Researcher: Which surface does this nanobody cover on its target, a DUF3788 family protein from a Saprospiraceae bacterium?

Target: MSEEPVISVFQDKDQMPDAQGLKIQLEDTYAYWNNIHDFVLDHYPKAVELWSFFSKKYGWGYRLKDKRRAIIYLTPYSGYFVVTMLFGPRALASVYASDIDPWIKKTLEEGKQYPEGKVLRIPVKDATWLDSIKKLIAIKLAF

Starting nanobody: DVQLVESGGGLVQPGGSLRLSCAASESIEDVPISAWYRQGPGEQRELVAVIFINGLAFYADSVKGRFTISRDNAKNMVYLLMSNLRPEDTAVYYCNRPSKDPWGQGTQVTVSS

Folding the sequences together gives this model.
Amino acid sequence: MSEEPVISVFQDKDQMPDAQGLKIQLEDTYAYWNNIHDFVLDHYPKAVELWSFFSKKYGWGYRLKDKRRAIIYLTPYSGYFVVTMLFGPRALASVYASDIDPWIKKTLEEGKQYPEGKVLRIPVKDATWLDSIKKLIAIKLAF
Amino acid sequence: DVQLVESGGGLVQPGGSLRLSCAASESIEDVPISAWYRQGPGEQRELVAVIFINGLAFYADSVKGRFTISRDNAKNMVYLLMSNLRPEDTAVYYCNRPSKDPWGQGTQVTVSS
Repeated sequence: MSEEPVISVFQDKDQMPDAQGLKIQLEDTYAYWNNIHDFVLDHYPKAVELWSFFSKKYGWGYRLKDKRRAIIYLTPYSGYFVVTMLFGPRALASVYASDIDPWIKKTLEEGKQYPEGKVLRIPVKDATWLDSIKKLIAIKLAF
Repeated sequence: DVQLVESGGGLVQPGGSLRLSCAASESIEDVPISAWYRQGPGEQRELVAVIFINGLAFYADSVKGRFTISRDNAKNMVYLLMSNLRPEDTAVYYCNRPSKDPWGQGTQVTVSS
């Protein structure tokens, strides 16, 4: 359907987010952010974390990456965050073949096709998608 | 640079079991991710199972509950134990790691009565 861009709650170019500011903004969902963060670093120690100011329009975003690509982006909002992942064609095929929630598969099917693959955005407002996100990370890291 | 050699394939009846082996030419103890893939006749290569450095594993839905991926750092081996095999599991099986080229020759698994 419509493709809404992610827009960070952190809009000040001169103030890179820190843990305290992030905790205040995410409220109860800060625990889920850390759960995902720790999952990536525990299972893929080569990952490097990075805050980037993308523009005054989009604000500060967070990613975990290696030398080749971003593994996962996290965009903080007030009271929640959005996970963004890009899946190339082979990884995407594995997502469709997996036991991942049908909502995620449908979202990917209906999403815009880019030359690099498809973008998945998942709002994290509670624990609903944590296990799915971990499976998606595992699939992406295999490619 | 590193060599990965698959073995253990063969002809097996439906319901049977096989263990595939992936021998690495270098230590695997610092390798964060290893995976098994397969390619059936006329199909795209697909992910079968993933194992992380800490031993956590993930599986394709089609093999979940029947296949087990494991690693043995002392022997520099990654294994795929396949149980309750079905004709649709017939494929060439490959082990590899993310972004590593080239792929090995794989090992053929044929499930037929």

Modeller: It covers the target's C-terminal helix around Ala138, a helix carrying Phe39 and His43, and nearby loops. Numbering is sequential along each chain, rather than an antibody scheme. Every structure and binding outcome here comes from computation, not experiment.

Researcher: The start is our template, the best design so far. The first step mutates isoleucine 33 to glycine, isoleucine 53 to glutamine and serine 99 to arginine. Ile33 touches target Tyr44 and Leu141, Ile53 meets Pro45, and Ser99 hydrogen-bonds to Arg68. Is binding preserved, improved or reduced?

Modeller: Reduced, in the prediction, with no reliable pose. Glycine may leave a hydrophobic gap.

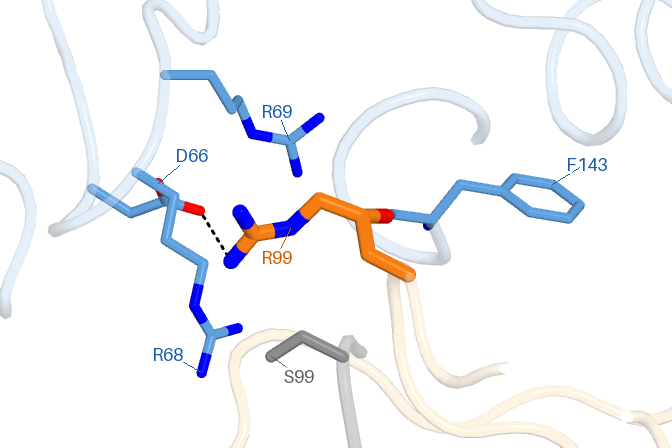
Serine 99 to arginine near target Arg68 and Phe143, with the old side chain gray, the new orange and target residues blue. Throughout, dashed lines are the polar contacts of just the one model drawn; a bond that most other predictions lack is treated as absent in the text.

Researcher: Next come proline 32 to valine, isoleucine 53 to leucine and serine 99 to valine. The originals touch target Tyr44 and Lys46, Pro45, and Arg68, respectively. Is that enhancing, neutral or detrimental?

Modeller: Detrimental to predicted affinity. The placement is uncertain, though valine cannot replace serine's side-chain hydrogen bond.

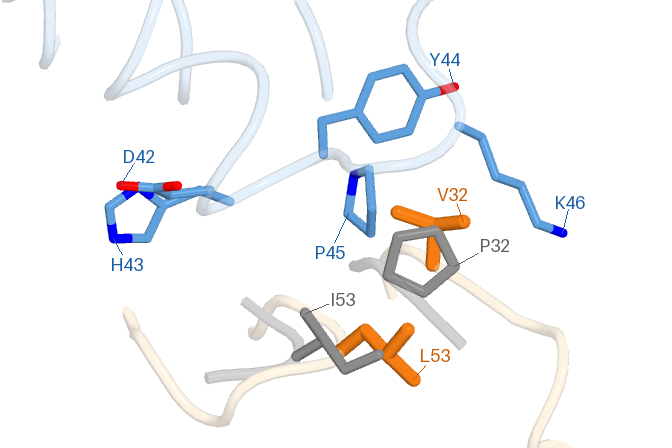
Proline 32 to valine and isoleucine 53 to leucine, near target Tyr44 and Pro45.

Researcher: Binder Pro32 and Ile53 cover the target's Pro45 loop, while Phe58 lies against target Phe39, Lys135 and Ala138. How does the binder compare after proline 32 to aspartate, isoleucine 53 to methionine and phenylalanine 58 to leucine?

Modeller: It is predicted to bind worse. Without a dependable pose, the cause stays open.

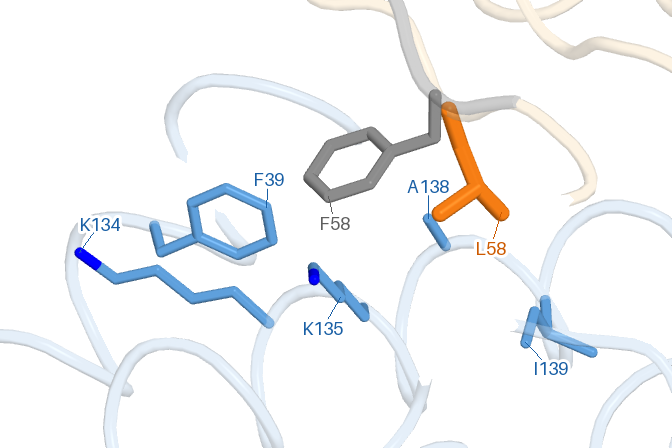
Phenylalanine 58 to leucine, near target Phe39 and Lys135.

Researcher: Take phenylalanine 52 to arginine, asparagine 54 to aspartate and serine 99 to glycine. Phe52 contacts target His43, Ala138 and Leu141, while the other two hydrogen-bond to His43 and Arg68, respectively. What happens to binding?

Modeller: Predicted binding is reduced, and no clear pose emerges. Arginine probably suits that largely nonpolar patch poorly.

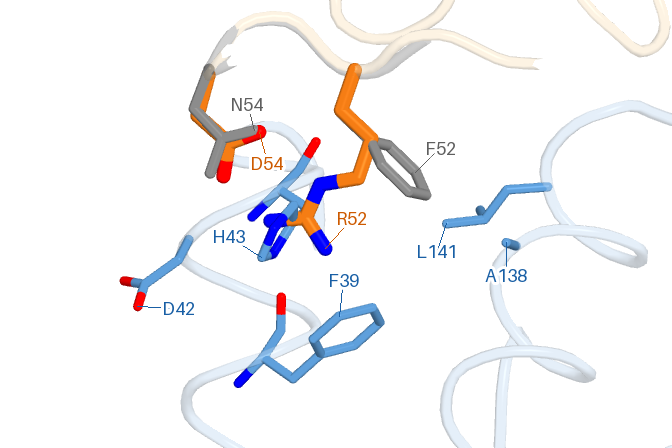
Phenylalanine 52 to arginine and asparagine 54 to aspartate, near target His43.

Researcher: How would you classify leucine 56 to lysine with phenylalanine 58 to serine? Leu56 touches target His43, and Phe58 spans both helices.

Modeller: Detrimental, as modelled. The geometry is unresolved, but both mutations give up hydrophobic side chains that may seal the interface.

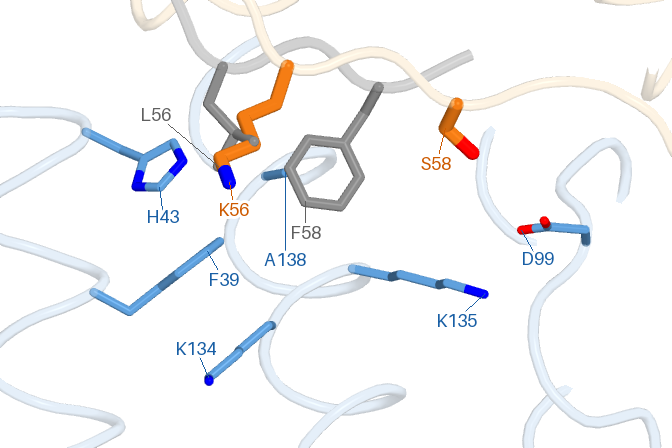
Leucine 56 to lysine and phenylalanine 58 to serine, near target Phe39 and Lys135.

Researcher: How does isoleucine 33 to leucine with isoleucine 53 to arginine compare? The first isoleucine rests on target Tyr44 and Leu141, the second on Pro45.

Modeller: It is predicted to bind better and becomes the template. Leu33 keeps both contacts, while Arg53 only grazes Pro45. Binder Asp61 gains a backbone hydrogen bond with target Ala97, and binder Pro98 leaves target Leu141 and Ala142. These contacts don't clearly explain the gain.

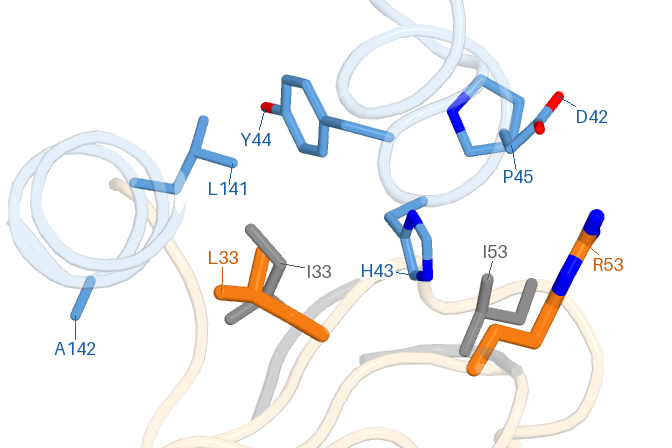
Isoleucine 33 to leucine and isoleucine 53 to arginine, near target Pro45 and Leu141.

Researcher: Now asparagine 54 to glycine and tyrosine 59 to isoleucine. Asn54 hydrogen-bonds to target His43, and Tyr59 has no consistent contact. Does binding change?

Modeller: It is predicted to fall. No pose is trustworthy, but losing asparagine's bond or loosening CDR2 could contribute.

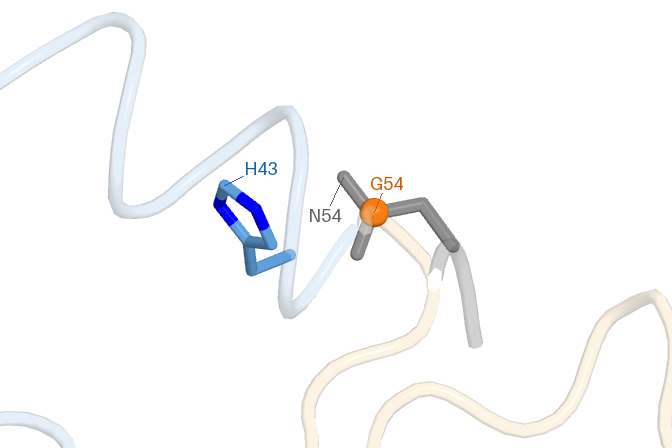
Asparagine 54 to glycine, beside target His43.

Researcher: Classify leucine 33 to aspartate, phenylalanine 52 to glutamate and phenylalanine 58 to tyrosine. Leu33 and Phe52 share target Leu141, and Phe58 now meets target Lys134, Lys135 and Ala138.

Modeller: Strongly detrimental in the prediction, with no settled pose. Burying two carboxylates against a hydrophobic patch is probably costly, since both must shed water.

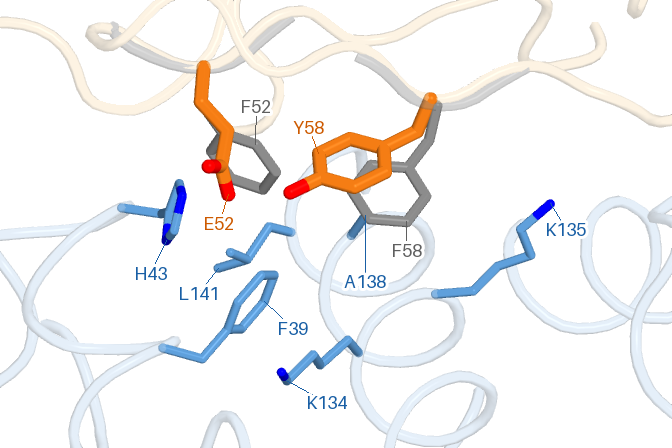
Phenylalanine 52 to glutamate and phenylalanine 58 to tyrosine, near target Ala138.

Researcher: How about phenylalanine 52 to leucine and phenylalanine 58 to valine? Both rings touch target Ala138, the first beside His43 and Leu141, the second beside the two lysines.

Modeller: It is expected to bind comparably, so the template stays. The pose shifts, putting Leu52 on target Phe39, His43 and Ala138, and Val58 on Lys135 and Ile139. Smaller hydrophobic residues can apparently stand in for these rings.

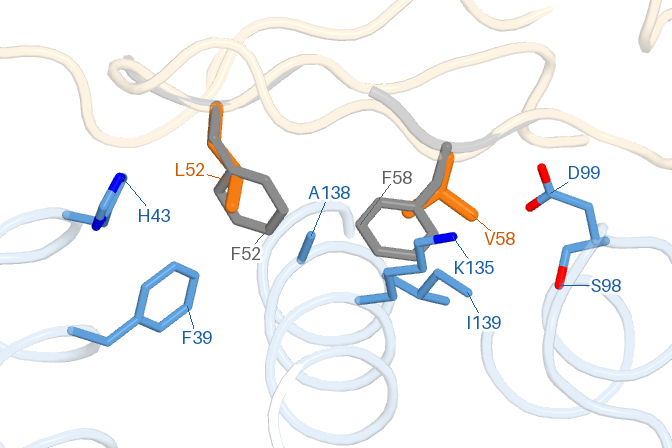
Phenylalanine 52 to leucine and phenylalanine 58 to valine, near target Phe39 and Ile139.

Researcher: Is binding preserved, improved or reduced following phenylalanine 52 to tyrosine and tyrosine 59 to arginine? Phe52 sits against target His43, Ala138 and Leu141, while Tyr59 lacks a steady partner.

Modeller: Greatly reduced, by prediction. With the placement unknown, a buried hydroxyl at 52 is only one possible cause, and Arg59 may matter too.

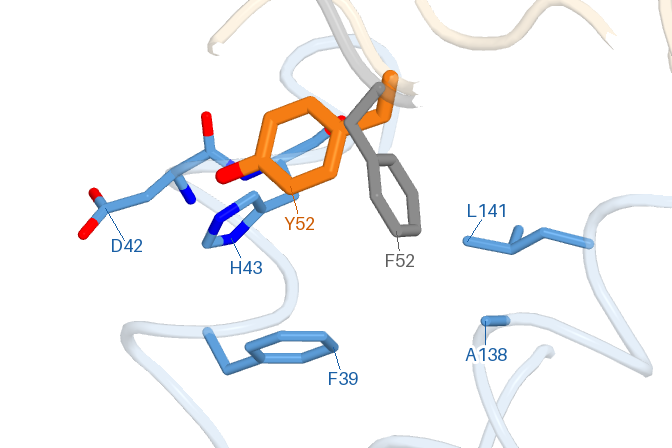
Phenylalanine 52 to tyrosine, near target His43 and Leu141.

Researcher: Next are leucine 33 to arginine, phenylalanine 52 to asparagine and phenylalanine 58 to valine. All three originals touch the target's C-terminal helix. Enhancing, neutral or detrimental?

Modeller: Severely detrimental to computed affinity, with no credible pose. Val58 is tolerated alongside Leu52, so suspicion falls on the polar residues at 33 and 52.

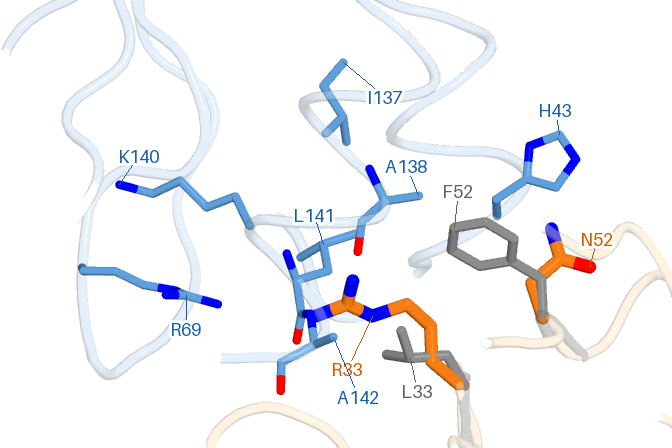
Leucine 33 to arginine and phenylalanine 52 to asparagine, near target Leu141.

Researcher: Consider phenylalanine 52 to leucine, asparagine 54 to leucine and leucine 56 to phenylalanine. All three originals contact target His43, and Leu56 also reaches Phe39. How does this step compare?

Modeller: It is predicted to bind far better, and all three enter the template. Leu52 meets target Phe39, His43 and Ala138. Leu54 lies against target Asp42 and His43, its backbone hydrogen-bonding to the histidine. Phe56 spreads over target Phe39, Lys134, Lys135 and Ala138, partly taking over from binder Phe58. Binder Arg53 also bonds to the Asp42 backbone. Fuller packing across both helices is the likely reason, though no mutation is isolated.

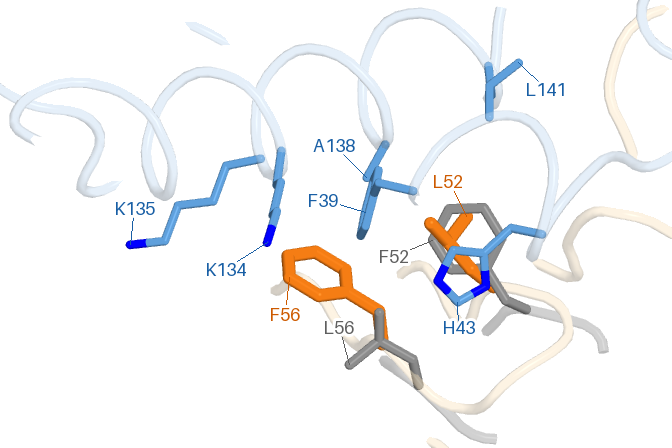
Phenylalanine 52 to leucine and leucine 56 to phenylalanine, near target Phe39 and Ala138.

Researcher: What happens following proline 32 to leucine, leucine 33 to phenylalanine and phenylalanine 58 to tryptophan? On the target, Pro32 now touches Tyr44, Leu33 touches Leu141 and Ala142, and Phe58 touches Ser98, Lys135 and Ile139.

Modeller: Predicted binding drops sharply. Yet Leu32 adds target Pro45 and Lys46, Phe33 trades Ala142 for Tyr44, and Trp58 hydrogen-bonds to target Ser98. The contacts don't explain the loss, though three larger residues might crowd the fit.

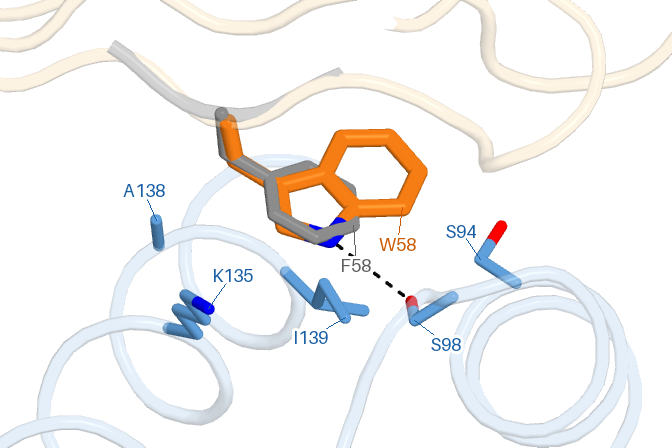
Phenylalanine 58 to tryptophan, near target Ser94, Ser98 and Ile139.

Researcher: Classify proline 32 to valine, proline 98 to serine and serine 99 to aspartate. Pro32 meets target Tyr44. In CDR3, Pro98 is back on target Leu141 and Ala142, and Ser99 touches Arg68.

Modeller: Enhancing, in the prediction, so all three carry forward. Val32 keeps Tyr44, and binder Ser98 hardly reaches the target. Binder Asp99 forms a salt bridge with target Arg90, touches Phe143 and makes a backbone hydrogen bond with Ala142. That anchoring plausibly helps, perhaps eased by removing the rigid neighbouring proline.

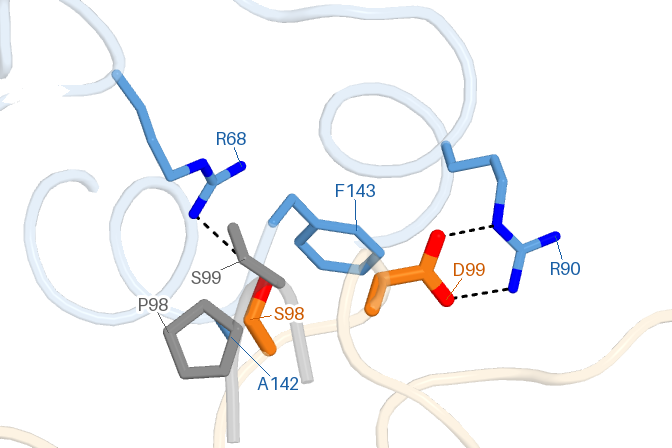
Proline 98 to serine and serine 99 to aspartate, near target Arg68 and Arg90.

Researcher: How does the binder fare with leucine 33 to aspartate, arginine 53 to glutamine and serine 98 to isoleucine? Leu33 covers target Leu141 and Ala142, Arg53 bonds to the backbone of target Asp42 and His43, and binder Ser98 makes only glancing contacts.

Modeller: It is expected to bind far worse, and cannot be placed reliably. Charge at 33 is again suspect, as is losing arginine's hydrogen bonds.

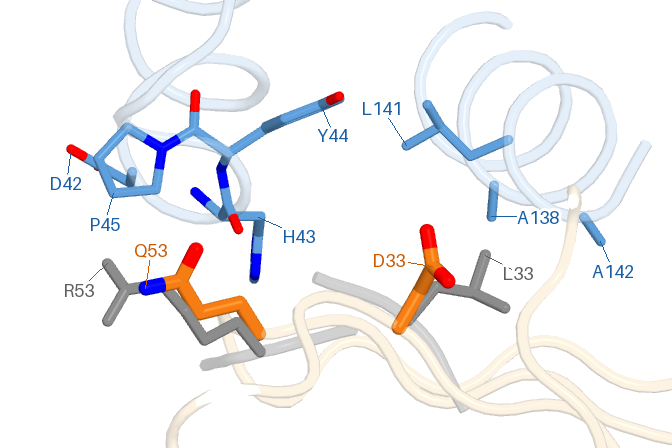
Leucine 33 to aspartate and arginine 53 to glutamine, near target His43 and Leu141.

Researcher: And leucine 54 to phenylalanine, phenylalanine 56 to leucine and aspartate 99 to lysine? Leu54 touches target Asp42 and His43, Phe56 bridges the helices, and binder Asp99 pairs with target Arg90.

Modeller: Modelled binding is greatly reduced, with no convincing pose. Lysine could repel Arg90, and the swap may spoil CDR2's fit.

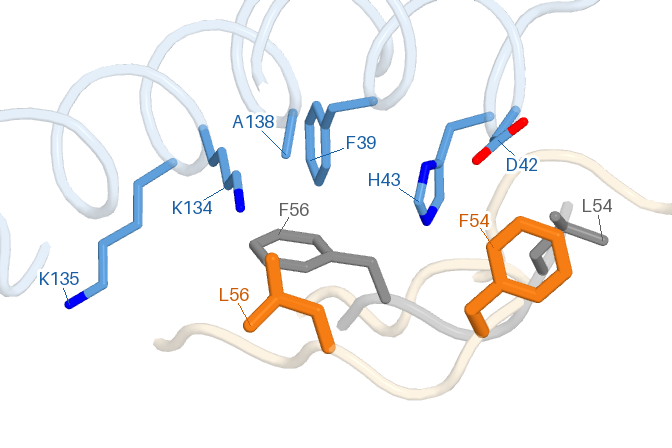
Leucine 54 to phenylalanine and phenylalanine 56 to leucine, near target Phe39 and His43.

Researcher: Which design is best overall?

Modeller: The template carrying Val32, Leu33, Leu52, Arg53, Leu54, Phe56, Ser98 and Asp99. It has a confidently modelled interface and is predicted to bind far better than the start.

Final nanobody: DVQLVESGGGLVQPGGSLRLSCAASESIEDVVLSAWYRQGPGEQRELVAVILRLGFAFYADSVKGRFTISRDNAKNMVYLLMSNLRPEDTAVYYCNRSDKDPWGQGTQVTVSS

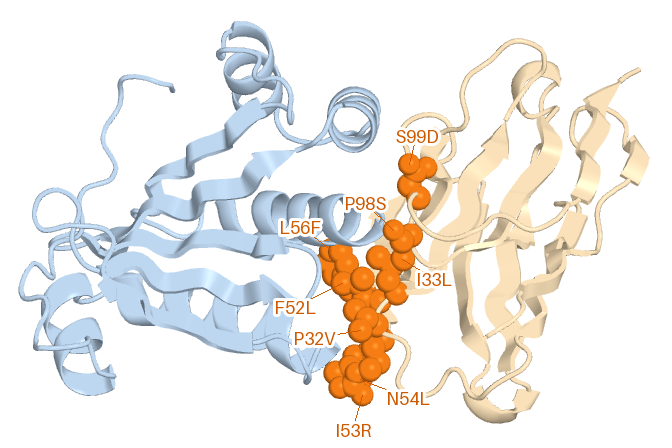
The final complex, with the target pale blue, the binder pale orange and side chains that differ from the start as orange spheres.

Researcher: What does this target want from a binder?

Modeller: The predictions favor hydrophobic cover across its two helices: binder Leu33 on target Leu141 and Ala142, Leu52 and Leu54 around target His43, and Phe56 and Phe58 along target Lys135. At the edges, they favor Arg53 bonding to the target backbone and binder Asp99 facing target Arg90. The framework contributes too, with Tyr37 and Leu47 at target Ala142, and Lys64 paired with the target's own Asp99.

They disfavor designs with charged or polar residues at binder 33 or 52, lysine or arginine at 99, or extra bulk at 32, 33 and 58 together. Because every step combines mutations, each preference at a single position remains an inference.